The target was a bacterial shikimate kinase, with the sequence: MNLILTGLRGTGKTNIGRLLAAKLQWPFFDTDVLIEREIGEAIPQFVAQQGWEAFRDVEHRVICQVAEQRQAVISTGGGALTYTRNVDVLKPHGVIILLAADPAILARRLERSYTRPPLTAEASLEAEMRALWAQREPLYRRVADVILAVDGETADEAADFESKVTTLVGLLQSFLQQNAKCEARALRFS

The starting minibinder had the sequence: MKLTPEQEEAFKKRARLLAKFVREQAGKPFATEAHEYASLQLEIIEIEIKEAGGTDFSFIAEEFNQ

The two are predicted to dock like this:
């Protein structure tokens, strides 16, 4: 069994995923990092020469490879699980975890780190995030086994991620107890 | 004062390259994908700063927003 993270930017997939993997003593994989390792260059350089469709094909190939892992936490790019072929490969031996928050909250988090005007046709970053969520929410909900709300935040960022991971562990234990395959019935945490 | 000037400059260079990529994709069909990649890489940079002993990430946002 693998644990698969998806969600929009600003949800903390990497931080939550790394902390979850550390608690399980499982390896952590990020599909964009694996893609760059596979192609031997940064994604911006690759897409400049080969295009975004070639990127999606490499992404699928990488997902096929990492799906052979067991007992791994795998963070996927925000669009990766909107493609049925990637879901079909990951879901048979994976629990899909959607990290979700109000798009307005995500926009405010990103603005603290990214204050430039929106780079799409939308009037503001909040409008961009709402439009993206409207597009992706039905796709994410169709494939997600577990949904973690990540709207909350505190001044202590490390404690905030710890609290979210503690909640996630409880949701995963409940899900596995009700839907468990034999090898997946008991997660052990350090 | 946990980062060396050399470490700090290496992180700044990565942030500048991400900002360049996002600008190049502005108004194009895959602008969302470029933003998602940049957001992931900024998260990774923050984690790497923490692992190197740094506690201040504001210089990354300043550099990215140039």
């Amino acid at each position: 069994m693998n644990l698969i993270l998806t969600g929009l930017r600003g949800t903390g997939k990497t931080n939550i995923g790394r902390l979850l993997a550390a608690k399980l003593q499982w390896p952590f994989f990020d599909t964009d990092v694996l893609i760059e390792r596979e192609i031997g260059e940064a994604i911006p350089q690759f897409v400049a020469q080969q295009g975004w469709e070639a990127f999606r094909d490499v992404e699928h190939r990488v997902i096929c490879q990492v799906a052979e892992q067991r007992q791994a936490v795998i963070s996927t790019g925000g669009g990766a699980l909107t493609y049925t072929r990637n879901v079909d490969v990951l879901k048979p031996h994976g629990v899909i975890i959607l990290l979700a928050a109000d798009p307005a909250i995500l926009a405010r988090r990103l603005e603290r780190s990214y204050t430039r005007p929106p780079l799409t046709a939308e009037a503001s970053l909040e409008a961009e995030m709402r439009a993206l969520w409207a597009q992706r929410e039905p796709l994410y909900r169709r494939v997600a086994d577990v949904i973690l709300a990540v709207d909350g935040e505190t001044a202590d960022e490390a404690a905030d991620f710890e609290s979210k991971v503690t909640t996630l562990v409880g949701l995963l234990q409940s899900f596995l107890q009700q839907n468990a395959k034999c090898e997946a019935r008991a997660l052990r945490f350090s | 004062m946990k980062l060396t000037p050399e470490q700090e400059e290496a992180f700044k260079k990565r942030a500048r390259l991400l900002a360049k990529f996002v600008r190049e994709q502005a108004g194009k069909p895959f602008a969302t994908e470029a933003h998602e990649y940049a957001s992931l890489q900024l998260e990774i940079i923050e984690i790497e700063i923490k692992e190197a002993g740094g506690t201040d990430f504001s210089f990354i946002a300043e550099e990215f927003n140039q």

All structures and binding effects described here were predicted by computation, and none was measured.

## Design 1: Q25N

The Q25N variant showed reduced predicted binding to the target. In the starting design, Q25 on the binder's first helix lay against W52 of the target and formed a hydrogen bond to it. Asparagine, which carries the same amide on a shorter side chain, kept both interactions. The losses appeared elsewhere, as binder E43 came away from target T14, and binder F64 and N65 from target Y114. The shorter reach may have subtly altered how the binder sat, but the local contacts did not explain the result. The starting design remained the current lead.

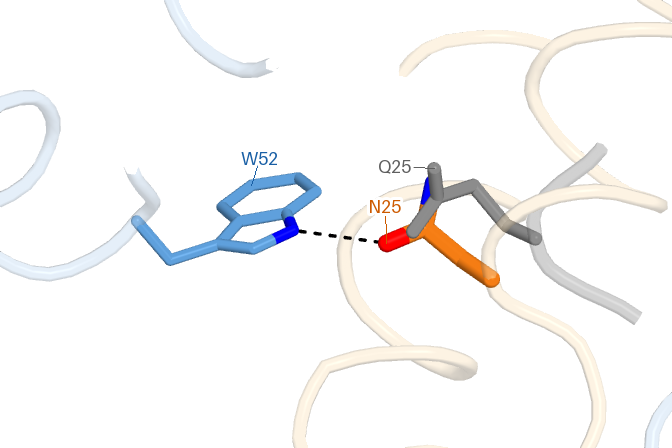
Q25N beside target W52, with the old side chain in gray, the new one in orange and the target in blue. Each close-up shows one of several predicted models, with close polar atoms joined by dashes; some don't hold up in repeat predictions, and the text doesn't count them.

## Design 2: G27I and H35T

For binding to the target, the combination of G27I and H35T was predicted to be very harmful. G27, in the loop after the binder's first helix, had formed a backbone-to-backbone hydrogen bond with target L119. H35, on the second helix, had rested against the same leucine and target R9. The variant could not be placed reliably on the target. Isoleucine may have restricted a loop that relied on the flexibility of glycine, and threonine may have been too short to replace the histidine ring. Their effects could not be separated, and neither change was kept.

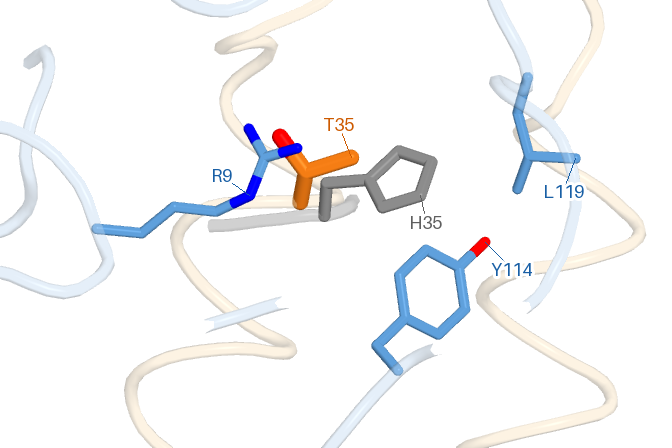
H35T, laid onto the earlier design's pose, with target R9, Y114 and L119.

## Design 3: S39V

Given S39V, the binder was expected to bind the target far worse. S39 on the binder's second helix had lain against target R9, and with valine there the prediction yielded no dependable binding arrangement. Valine branches close to the backbone, is less comfortable in a helix than many residues, and cannot form side-chain hydrogen bonds. Its shape or its lack of polarity may therefore have suited the space beside the arginine poorly. The current lead retained serine.

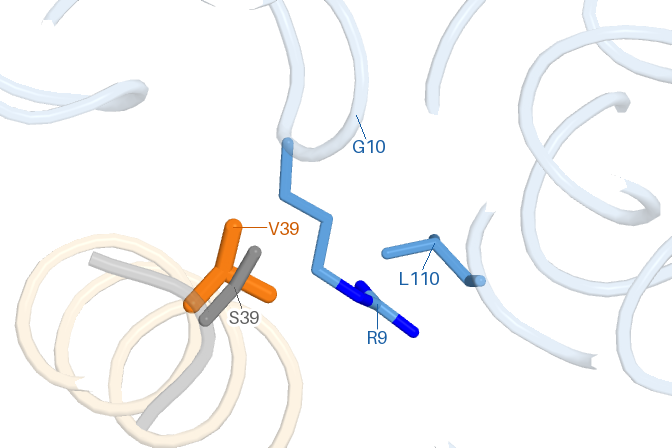
S39V, superimposed on the earlier design's pose, with target R9, G10 and L110.

## Design 4: Y37W

Within the binder, the Y37W change greatly decreased the predicted affinity for the target. Y37, on the second helix, had made contact with target E36, I43 and P44 and was also hydrogen-bonded to that glutamate. Tyrosine suited this mixed surface, offering a ring to the nonpolar residues and a hydroxyl to the acid. With tryptophan, the position of the binder became uncertain. The larger ring system probably fitted the site badly, and its hydrogen-bond donor would have pointed in a different direction. The change was discarded.

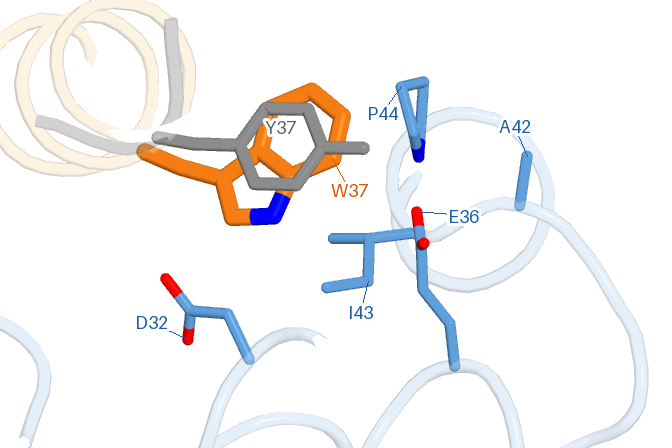
Y37W with target D32, E36, A42, I43 and P44.

## Design 5: K50R

The K50R variant showed essentially unchanged binding to the target in the prediction. K50, near the end of the binder's second helix, had formed a salt bridge with target E157. Arginine preserved the positive charge but not the bridge, and only grazed target N15. Binder E43 exchanged its hydrogen bond to target T14 for bonds to the side chain and backbone of N15, while binder N65 lost its close contact with target T115. Either the salt bridge contributed little or the new hydrogen bonds made up for it. With no clear gain, the current lead stayed as it was.

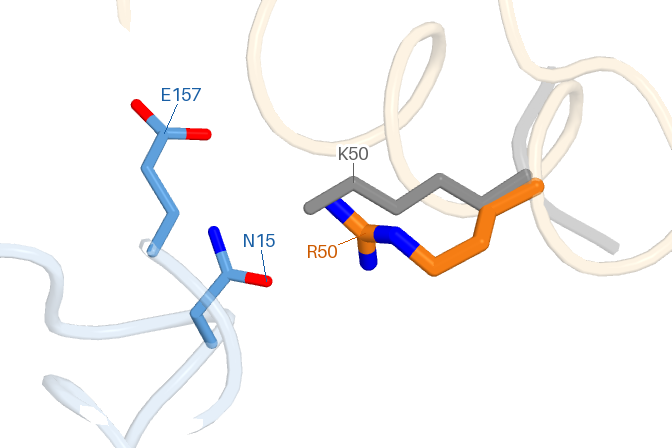
K50R with target N15 and E157.

## Design 6: Y37T

In the modelled interaction, Y37T was highly detrimental to binding. No trustworthy complex emerged to show what had replaced the contacts of binder Y37 with target E36, I43 and P44. Threonine retains a hydroxyl, but holds it close to the backbone, probably too far from the target glutamate, and has no ring to cover the neighbouring nonpolar surface. Its branching may also have strained the helix. Tyrosine was kept.

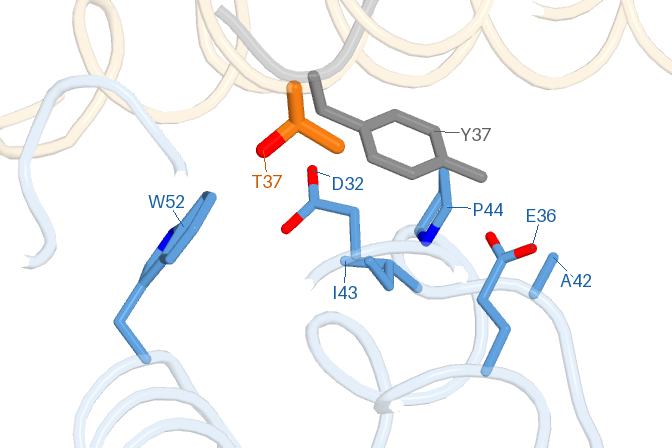
Y37T with target D32, E36, A42, I43, P44 and W52.

## Design 7: I47L and K50A

A binder carrying I47L and K50A was predicted to bind the target less well. Both positions lay in the later turns of its second helix. I47 had rested against target N15 and R18, whereas leucine held only the contact with R18. Alanine at position 50 gave up the salt bridge to target E157 and made no lasting contact in its place. Because that bridge had disappeared at no evident cost with K50R, the altered fit at position 47 was a plausible contributor, although alanine also removed a charge that arginine had preserved. Neither change was tested alone, and neither was carried forward.

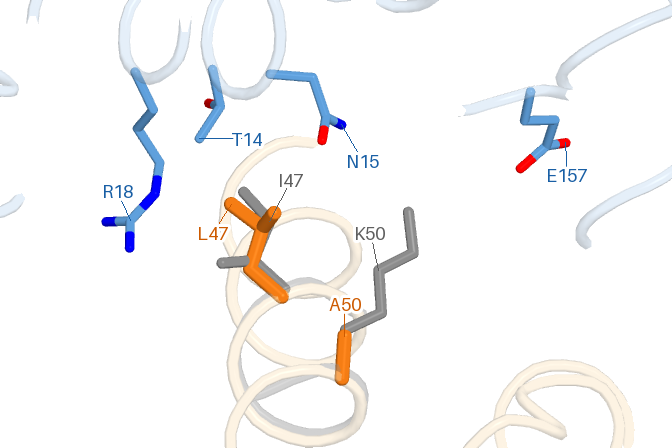
I47L and K50A with target T14, N15, R18 and E157.

## Design 8: F30L

The F30L change sharply lowered the binder's computed affinity for the target. F30, in the loop leading into the binder's second helix, had lain against target W52, which also touched binder F21, Q25 and E33. The leucine variant had no well-defined position on the target. Since leucine is also hydrophobic, the result suggested that a flat ring mattered more beside this tryptophan than nonpolar character alone. The current lead was unchanged.

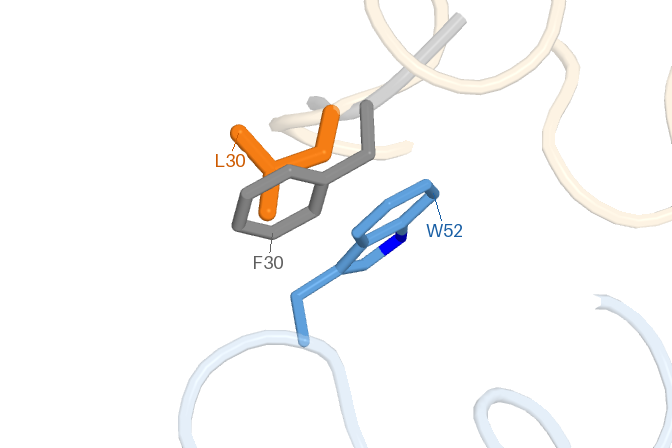
F30L beside target W52.

## Design 9: A34W

The A34W variant showed greatly reduced predicted binding. A34, early in the binder's second helix, had made only marginal contact with target W52. With tryptophan in its place, the model could not settle the binder on the target with any certainty. The slight original contact evidently did not imply a roomy cavity, and the large side chain probably crowded W52 or the binder residues gathered around it. Alanine was retained.

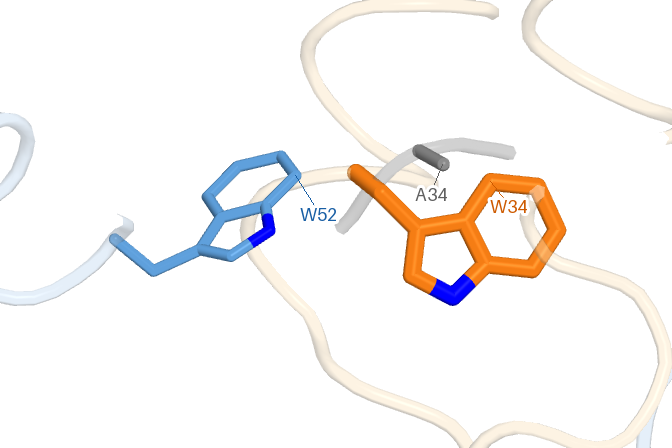
A34W, laid onto the earlier design's pose, beside target W52.

## Design 10: Y37A

For predicted binding to the target, Y37A was harmful. Alanine still touched target I43 and P44 but lost the hydrogen bond and other contact with target E36, and the binder shifted. In the new position, binder E33 formed a salt bridge with target R136, binder A34 met target W52, and binder H35 hydrogen-bonded to target R9. Against these gains, binder E36, S39 and L40 parted from target G78, R9 and D30, respectively.

Alanine was less damaging than tryptophan or threonine, perhaps because a small, helix-favouring residue let the binder readjust without adding bulk or branching. None of the replacements matched tyrosine, which stayed in the current lead.

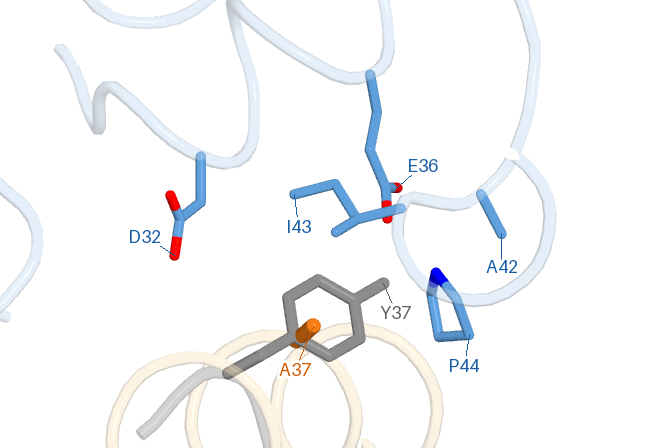
Y37A with target D32, E36, A42, I43 and P44.

## Design 11: F30H and S39H

Given F30H and S39H together, the binder was expected to bind the target better. H30 maintained the loop's contact with target W52, consistent with a preference for a flat ring there. H39 still lay against target R9, as serine had, and also reached target L110 and Y114. Farther along the helix, binder E43 gained contact with target G12 and traded its hydrogen bond to the T14 side chain for bonds to the backbone of T14 and N15. Binder L40 lost contact with target D30.

Unlike valine, histidine is polar and does not branch next to the backbone, which may have let it extend past the arginine to additional surface. This made S39H an attractive explanation, but neither change was isolated. Both were carried forward in the new current lead.

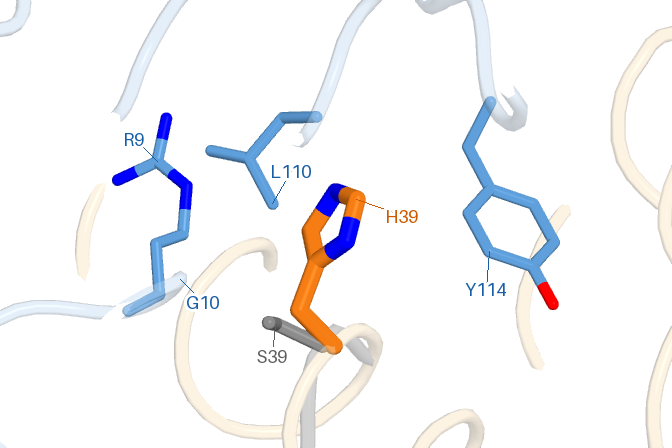
S39H with target R9, G10, L110 and Y114.

## Design 12: F21Q

Within the binder, F21Q caused a large drop in predicted affinity. In the current lead, F21 on the first helix had rested against target P44 and W52. Glutamine made no persistent contact with the target, and the binder adopted a different pose. A flexible, polar amide was probably a poor substitute for a phenyl ring on this nonpolar patch, which appeared to help fix the binder's orientation. The change was not kept.

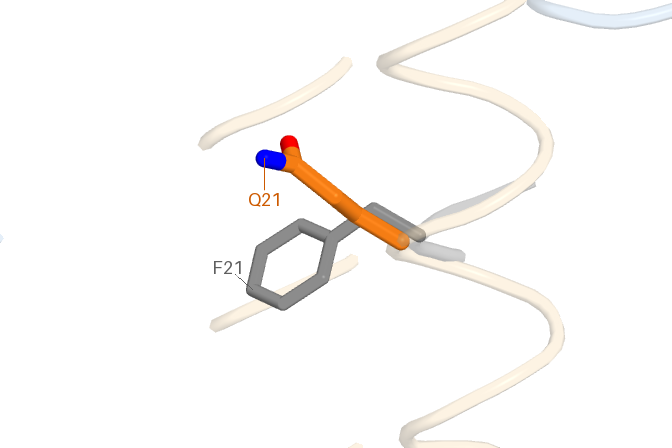
F21Q, with the old binder laid onto the new pose and no target residue close enough to be drawn.

## Design 13: L40E

The L40E variant showed improved predicted binding to the target. L40, midway along the binder's second helix, had placed a nonpolar side chain against target D32. Glutamate formed a salt bridge with target K13, hydrogen-bonded to the backbone of target G78 and lay against target R9 and G77. Elsewhere, binder A26, I44 and A61 gained contacts with target L119, T14 and S113, respectively, while binder H35 left L119 and binder E43 lost its bond to the T14 backbone.

A lysine and an available backbone amide are natural partners for a carboxylate, and they apparently outweighed any repulsion from the nearby target D32. This design became the current lead.

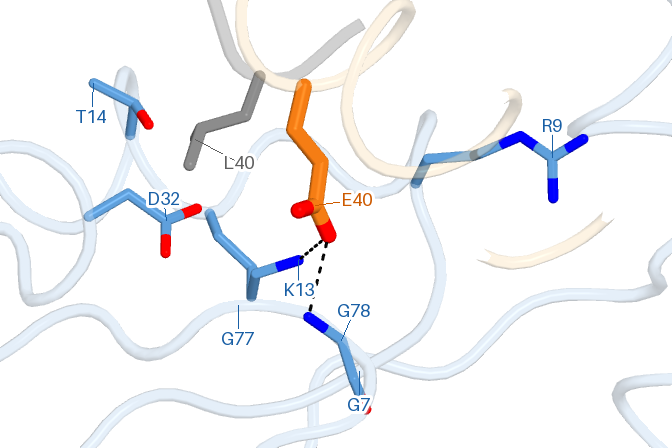
L40E with target G7, R9, K13, T14, D32, G77 and G78.

## Design 14: E40G and A61D

For binding to the target, the pairing of E40G and A61D was computed to be harmful. Glycine at binder position 40 had no stable target contact, forfeiting the salt bridge to K13 and the hydrogen bond to G78, and it may also have loosened the helix. On the binder's third helix, A61 had lain against target S113 and Y114, whereas aspartate touched T115 instead. Other contacts were reshuffled: binder H39 gained a hydrogen bond to the backbone of target G10, for example, while binder F21 and A34 lost target V47 and W52. Removal of the carboxylate at position 40 was a likely cause, but a contribution from A61D could not be excluded. Both changes were discarded.

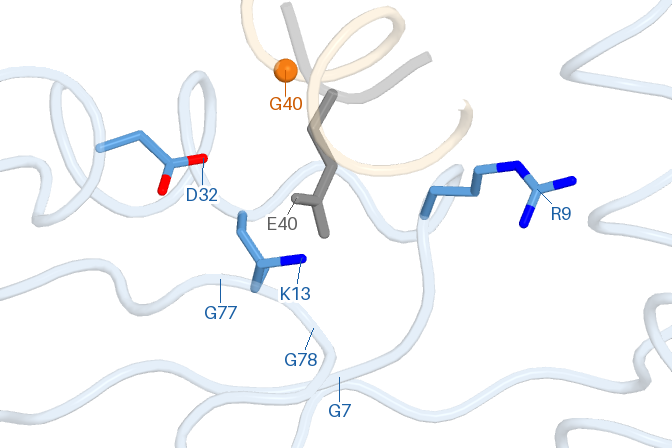
E40G with target G7, R9, K13, D32, G77 and G78.

## Design 15: E40D

With E40D, the binder was expected to bind the target about as well as before. The shorter aspartate kept the salt bridge with target K13, but lost the hydrogen bond to target G78 and the contacts with R9 and G77. It also no longer lay close to the like charge of target D32. Binder R23 gained contact with target L119, and binder E36 lost contact with G78. The charge pairing with K13 thus seemed to be the main requirement, with reduced repulsion perhaps offsetting the lost contacts. The current lead kept glutamate.

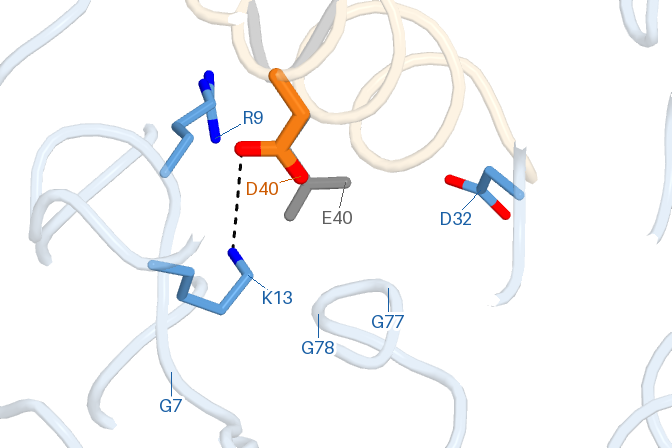
E40D with target G7, R9, K13, D32, G77 and G78.

## The final design and the target's preferences

The best design overall was design 13, which carried F30H, S39H and L40E. It was predicted to bind far better than the starting design, and its interface was modelled with confidence.

Its sequence was: MKLTPEQEEAFKKRARLLAKFVREQAGKPHATEAHEYAHEQLEIIEIEIKEAGGTDFSFIAEEFNQ

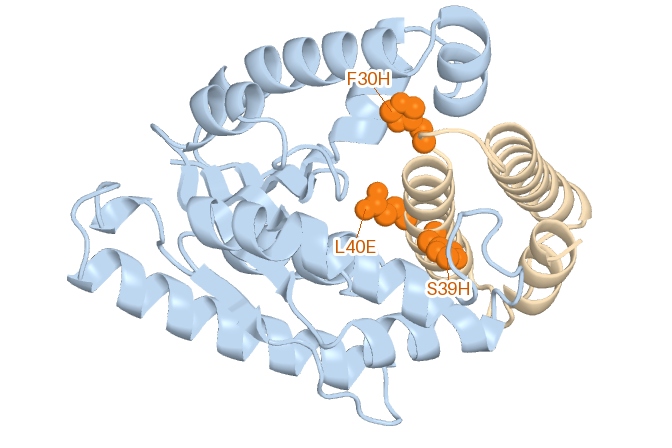
The whole final complex, with the target in pale blue, the binder in pale orange and the side chains that differ from the start as orange spheres.

The predictions favoured rings on the target surface formed by I43, P44, V47 and W52. The binder was best served by phenylalanine at position 21, a flat ring such as histidine or phenylalanine at 30, and tyrosine at 37, where it could also hydrogen-bond to target E36. Beside target W52, glutamine was preferred to asparagine at binder position 25, and alanine to tryptophan at 34.

Around target R9 and K13, the predictions favoured polar side chains with sufficient reach. Binder position 40 called for an acid, either glutamate or aspartate, to pair with K13. Histidine at 39, supported only in combination with F30H, lay against target R9, L110 and L125 in the final model and hydrogen-bonded to the arginine. Binder G27, H35, I47 and A61 appeared worth retaining, although each was replaced only as part of a pair, whereas position 50 accepted either lysine or arginine.

The changes most strongly disfavoured on their own were glutamine at binder position 21, leucine at 30, tryptophan at 34 or 37, and the short, branched threonine at 37 or valine at 39. Overall, the predictions favoured a binder that preserved its aromatic fit around target P44 and W52 while presenting a negative charge to target K13.